The binder, a nanobody, covered a mixed surface on the terminal repeat-encoded protein. Strands offered a patch of methionine, tyrosine and proline, while helices carried acidic side chains, further hydrophobic ones and an arginine.

Target sequence: MIKERITNILKRMTFEYFKVTEIDNNLPDMVEAEITNMITKQKHYIYFPYDMLERWYSYQNLKYNLVKEYILNNISEDYYSLKEDVWSNK

Starting nanobody: QVQLVESGGGLVQAGGSLRLSCAASGRTHRIRIYGWFRQAPGKEREFVAAIKKKSGTTYYADSVKGRFTISRDNAKNTVYLQMNSLKPEDTAVYYCAAAVNYLNVYDEEDYYYWGQGTQVTVSS

A model of the two together, with the target as the first chain:
Amino acid sequence: MIKERITNILKRMTFEYFKVTEIDNNLPDMVEAEITNMITKQKHYIYFPYDMLERWYSYQNLKYNLVKEYILNNISEDYYSLKEDVWSNK
Amino acid sequence: QVQLVESGGGLVQAGGSLRLSCAASGRTHRIRIYGWFRQAPGKEREFVAAIKKKSGTTYYADSVKGRFTISRDNAKNTVYLQMNSLKPEDTAVYYCAAAVNYLNVYDEEDYYYWGQGTQVTVSS
């Protein structure tokens, strides 16, 4: 049920500069999505642990926009490792 | 599957030092954050330190800040915890953990892979 829901969302998902190019839903604890940057051809691997998906589902938040925002945030964090505010990081 | 194996635990006198290691194997490219947690007898497991695998940004619990240093060697898929100026309060089982996303570095429920733990005992 949860596995099918996330898989169906990912199959329909679109981006301006990225594409979902692979979905692996045979892993024991999570779903993996391969997201390809269509300009640079770099690949990003985004993980959806079942425990996280269950939490989202229980709050009625397992939806297209939340999944898209999660993907974009993880891609951004991979490239922009922003520290917490300067005081707490020093 | 990611496997995490801790080593380096043992008995040490107060004021001493100990270095923990955690070797990651399997699909280690999934790892975004390494973390160390600890659990003393009769207490809940608590956050100790974390390091972002890619950037190397580090995070520490206030109780260990200045005494413990987390580091990683990405070529060896290994994370370390250098523990200096050890106190009896540091006595606990220390667990290595790994997260696959950037949700909350301090929260153990956001870490999906866990080692078996290694005992650290600090005597007076």

All structures and changes in binding came from computational prediction, not from laboratory measurement. Residues are numbered sequentially along each chain rather than by an antibody scheme. Each design was compared with its parent, the best design so far, and all mutations were in the binder.

## Design 1: R32->G/S55->E

The predicted effect of R32->G/S55->E on binding was unfavorable. In the parent, CDR1 residue R32 hydrogen-bonded to the backbone of target Y45 and formed a salt bridge with target D78, while S55 in CDR2 rested against target S81. The variant could not be placed reliably, and neither mutation could be blamed alone.

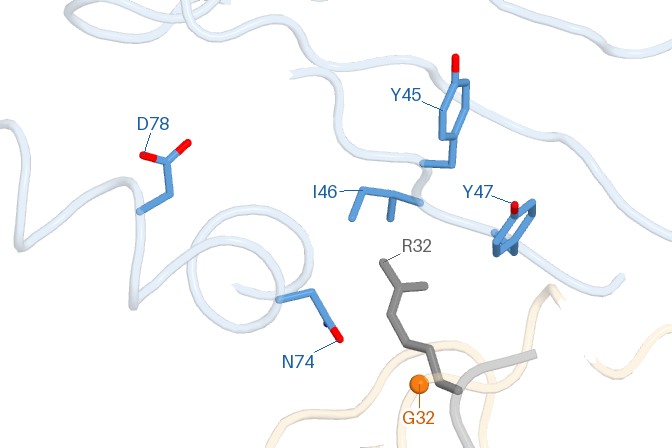
R32->G near target Y45 and D78, with the old side chain gray, the new one orange and target residues blue. Dashes in these pictures mark polar contacts in a single prediction; the text counts only contacts that most of the models share.

## Design 2: R32->I

The thing to know about R32->I was that it weakened the modelled interaction. No dependable pose emerged, but isoleucine has neither the charge to pair with target D78 nor a side-chain donor for the target Y45 backbone, which probably explained the loss.

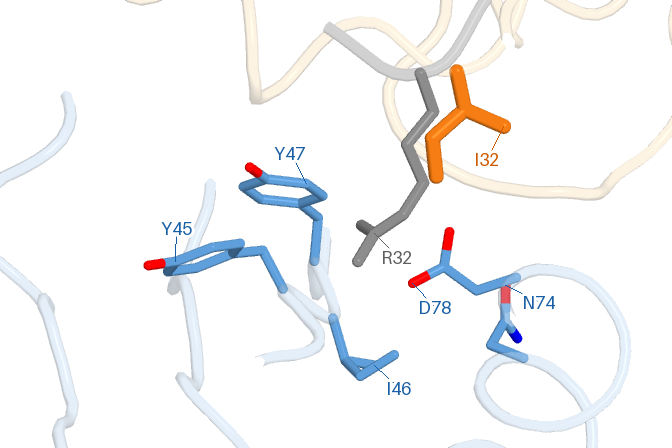
R32->I beside target Y45, Y47 and D78.

## Design 3: K52->F

With K52->F, the binder was predicted to grip the target worse. K52 in CDR2 had formed a salt bridge with target E77. The new geometry was uncertain, but an uncharged ring presumably made a poor partner for that carboxylate.

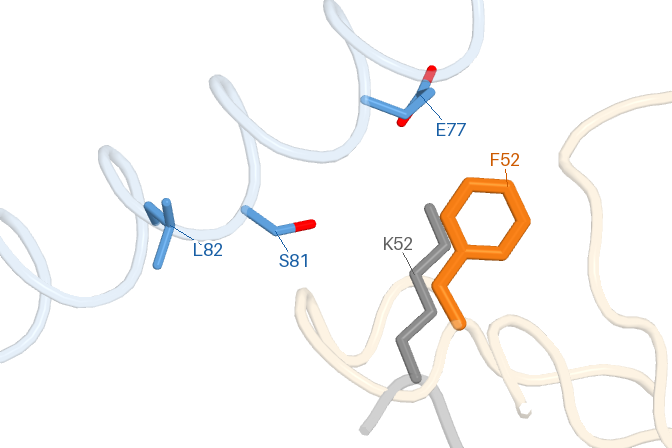
K52->F with target E77, S81 and L82.

## Design 4: R32->H/V100->I

Relative to the parent, R32->H/V100->I was expected to be detrimental to binding. V100 in CDR3 had lain against target M30, Y47 and P49. The variant had no trustworthy pose, though histidine, shorter than arginine and mostly neutral, seemed unlikely to preserve the bridge to target D78.

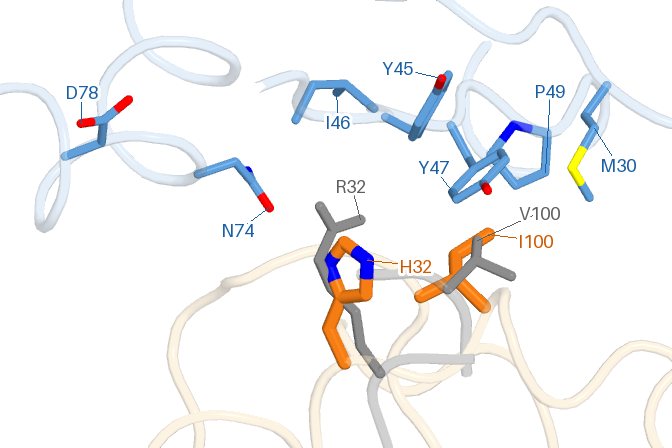
R32->H/V100->I among target M30, Y45, Y47, P49 and D78.

## Design 5: V100->I

For V100->I alone, predicted binding was essentially unchanged. Isoleucine still met target M30 and Y47 but left P49, and binder N101 gained a hydrogen bond to the target Y47 backbone. This pointed to R32->H as the cause of the previous loss. The starting design remained the parent.

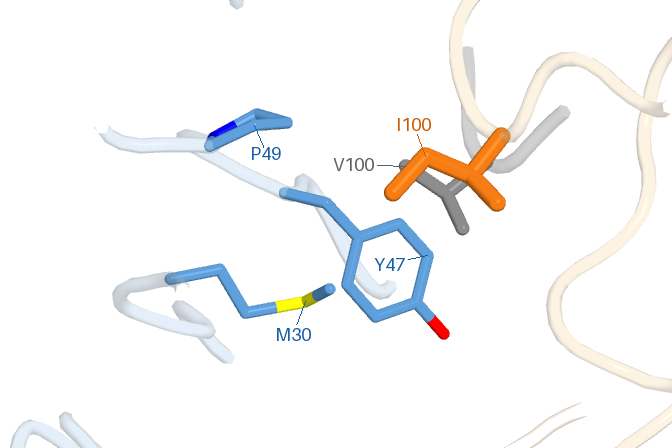
V100->I against target M30, Y47 and P49.

## Design 6: E109->R

Variant E109->R had higher predicted affinity than the parent and was carried forward. In CDR3, E109 had formed a salt bridge with target R55, whereas the new arginine lay against R55 despite their like charges. Arginines can stack their flat guanidinium groups, but the contacts did not clearly explain why this beat a salt bridge.

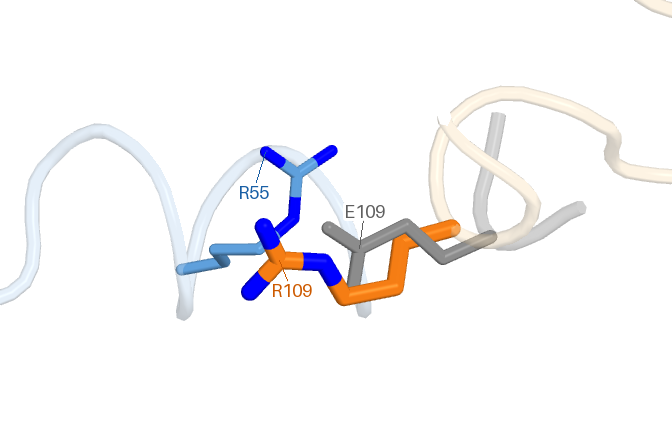
E109->R next to target R55.

## Design 7: R30->G/Y102->W

R30->G/Y102->W had an unfavorable computed effect on binding. Glycine gave up R30's contact with target Y47. Binder Y102 had sat against target N74, E77 and D78, hydrogen-bonding to D78, while tryptophan sat against target N73 and N74. The pose shifted, and binder K52 lost its salt bridge. Either mutation could have been responsible.

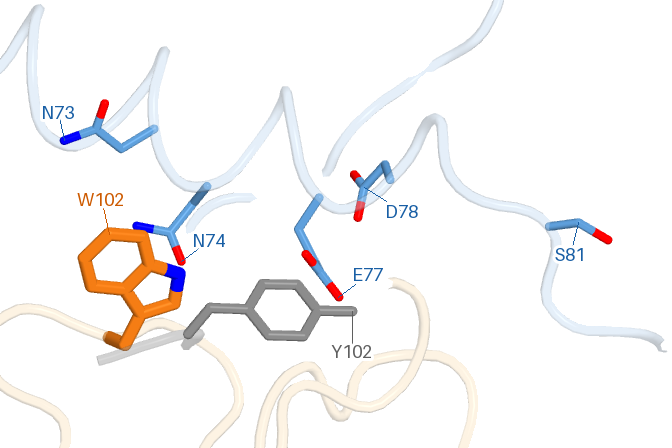
Y102->W with target N73, N74, E77 and D78.

## Design 8: D110->N

The main point about D110->N was that it left the predicted interaction about the same, so it was not kept. The salt bridge to target R55 dwindled to a glancing contact. Binder R30 and Y113 engaged target D29 as binder Y112 let go, which may have compensated.

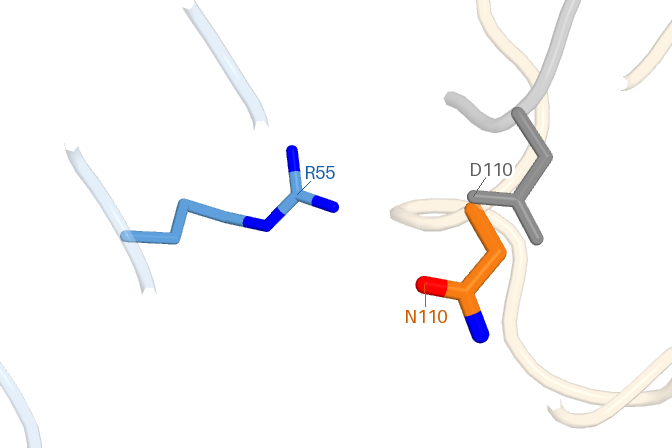
D110->N beside target R55.

## Design 9: Y102->M/Y113->D

With Y102->M/Y113->D, the modelled grip was about the same, and the parent stayed. Of Y102's target partners, methionine retained only E77, and D113 lost a faint contact with target M30. In the shifted pose, binder R30 replaced Y112 against target D29 and M30, possibly offsetting those losses.

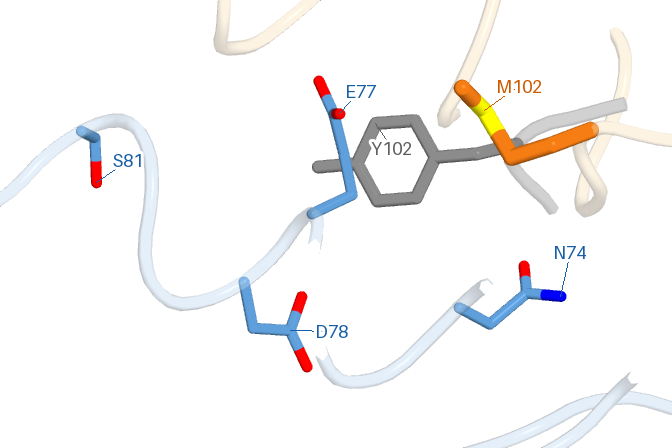
Y102->M near target N74, E77 and D78.

## Design 10: L103->G

L103->G was predicted to be neutral for binding and was not adopted. This CDR3 leucine had nestled against target M52, W56 and Y70, whereas glycine made no lasting contact. The contacts did not explain why giving up that hydrophobic packing cost so little.

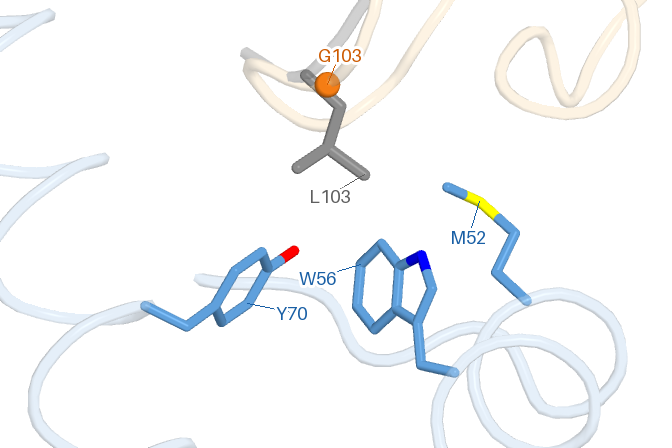
L103->G facing target M52, W56 and Y70.

## Design 11: T57->I

For T57->I, the computed verdict was no real change in binding, and the parent stood. This CDR2 position exchanged a hydrogen bond to target E84 for packing against target S81 and K83, apparently an even trade.

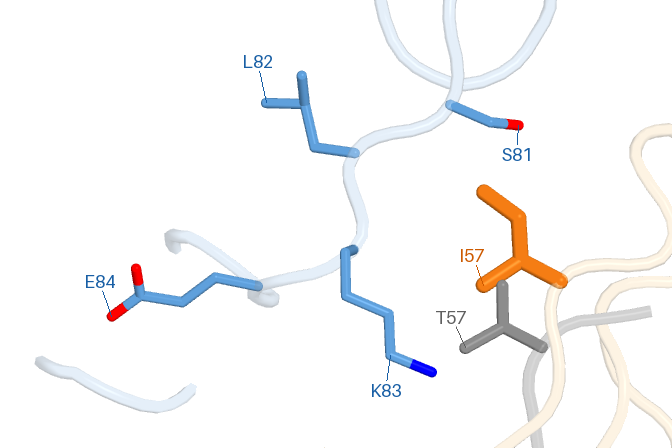
T57->I alongside target S81, K83 and E84.

## Design 12: N101->F/Y102->P

Variant N101->F/Y102->P had far lower predicted affinity than the parent. N101 had hydrogen-bonded to target Y70, and Y102 to target D78 and, through its backbone, N74. No reliable pose was found. Both polar side chains were gone, and proline may also have distorted CDR3, but these effects could not be separated.

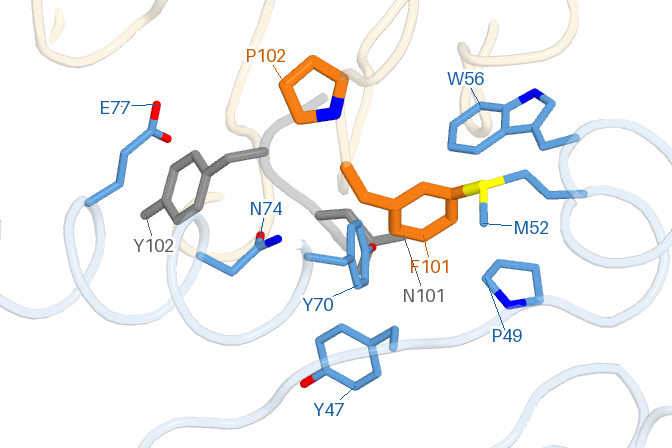
N101->F/Y102->P among target Y47, Y70, N74 and E77.

## Design 13: R109->V/D110->R

The predicted effect of R109->V/D110->R on binding was strongly unfavorable. Both parent residues had engaged target R55, R109 by packing and D110 by a salt bridge. The variant's placement was uncertain, but shortening one partner and reversing the other's charge plausibly left R55 facing repulsion.

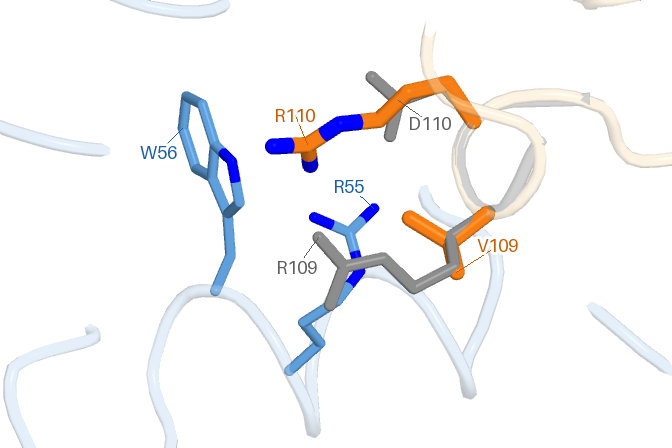
R109->V/D110->R laid onto the parent's pose, with target R55 and W56.

## Design 14: R32->S

What mattered about R32->S was that it greatly weakened the modelled interaction. No convincing pose remained. Serine, short and uncharged, presumably could not span the target's Y45 backbone and D78 as arginine had, consistent with every other replacement here.

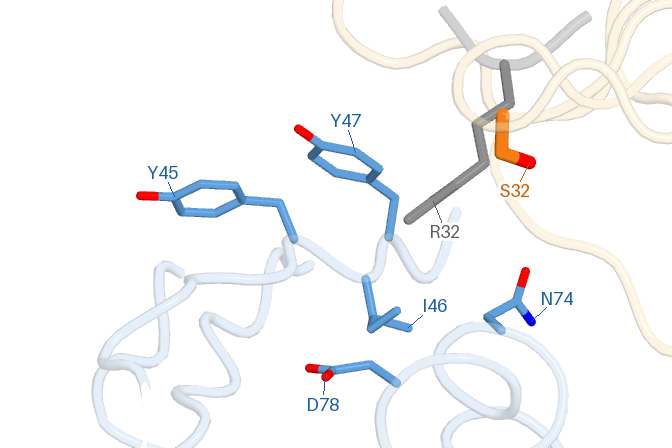
R32->S near target Y45, N74 and D78.

## Design 15: H29->I/L103->F

With H29->I/L103->F, the binder was expected to hold on about as well as the parent, and neither mutation was kept. Binder position 29 only grazed target Y47, before and after. Phenylalanine retained contact with target W56 and Y70 but not M52, suggesting that a ring could be accommodated.

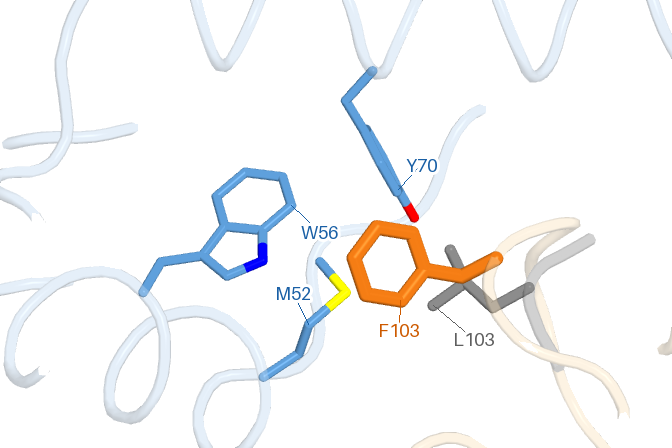
L103->F with target M52, W56 and Y70.

## Design 16: Y113->H

Y113->H was predicted to be highly beneficial for binding and became the parent. Tyrosine had brushed target M30, and histidine only brushed target D29 and M30, so the gain was probably indirect. Binder R30 gained a salt bridge with target D29, and both R30 and V100 settled against target M30, while binder Y102 and Y112 lost some contacts. Similar R30 contacts had appeared in neutral designs, so they did not fully explain the gain.

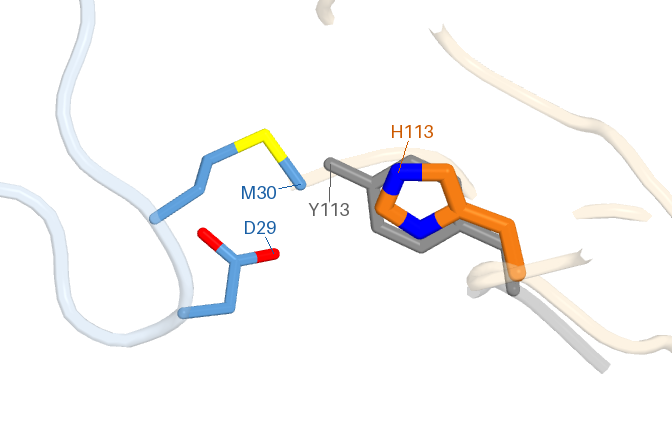
Y113->H beside target D29 and M30.

## Design 17: D110->E/Y112->V

For D110->E/Y112->V, computed binding improved on the parent, and both mutations were carried forward. Glutamate preserved the salt bridge with target R55. Valine stayed against target P49 but lost tyrosine's hydrogen bond to R55. The longer acid may have reached R55 more comfortably, although neither mutation was tested alone.

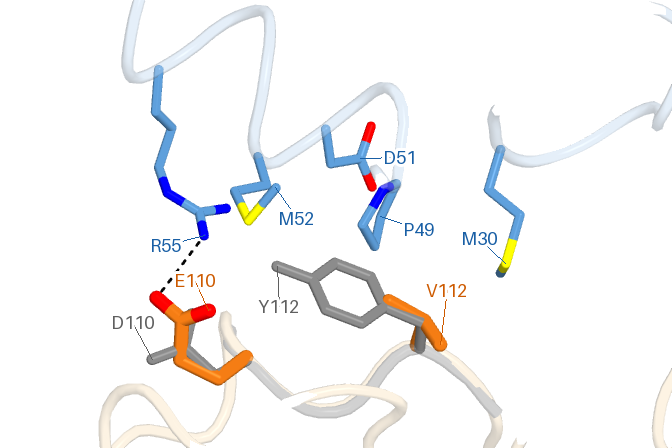
D110->E/Y112->V with target P49, M52 and R55.

## Design 18: L103->V

Variant L103->V had far lower predicted affinity than the parent. Valine lost leucine's packing against target M52 and Y70. Binder R30 also left target D29 and M30, and binder V100 left target P49. Since glycine had been tolerated in an earlier parent, lost packing alone seemed insufficient. Valine's branching near the backbone, or the changed parent, may have mattered.

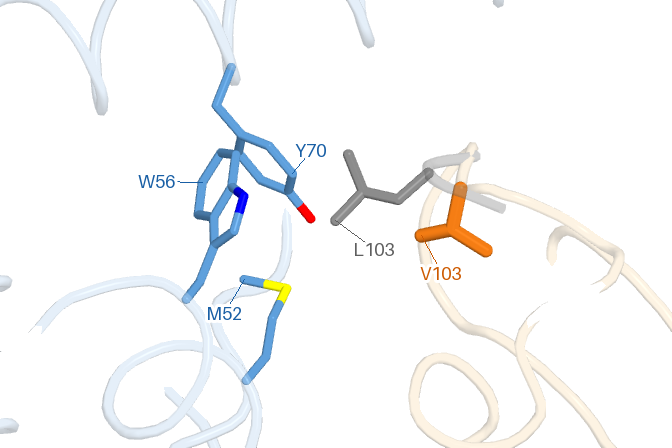
L103->V facing target M52, W56 and Y70.

## What the target wanted

The best design was design 17, carrying E109->R/D110->E/Y112->V/Y113->H. It was predicted to bind far better than the start, with moderate confidence in its interface.

Final nanobody: QVQLVESGGGLVQAGGSLRLSCAASGRTHRIRIYGWFRQAPGKEREFVAAIKKKSGTTYYADSVKGRFTISRDNAKNTVYLQMNSLKPEDTAVYYCAAAVNYLNVYDEREYVHWGQGTQVTVSS

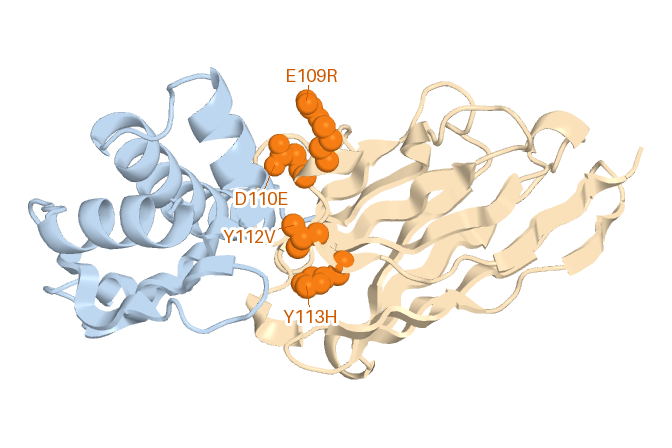
The final complex, with the target pale blue, the binder pale orange and side chains that differ from the start as orange spheres.

The predictions favored positive binder residues facing the target's acidic helix: R32 for target D78 and the Y45 backbone, and K52 for target E77. They favored hydrophobic cover for the strands, with valine or isoleucine at binder position 100, flanked in the best design by R30 and V112. Binder N101 and Y102 supplied hydrogen bonds to target Y70 and D78, although methionine at 102 was tolerated in one pair.

Around target R55, the predictions preferred binder R109 beside an acid at 110, best as E110 together with V112. They strongly favored histidine at 113, on the edge of the interface. They argued against replacing binder R32, making K52 aromatic or putting valine at 103, and against the pairs R30->G/Y102->W, N101->F/Y102->P and R109->V/D110->R.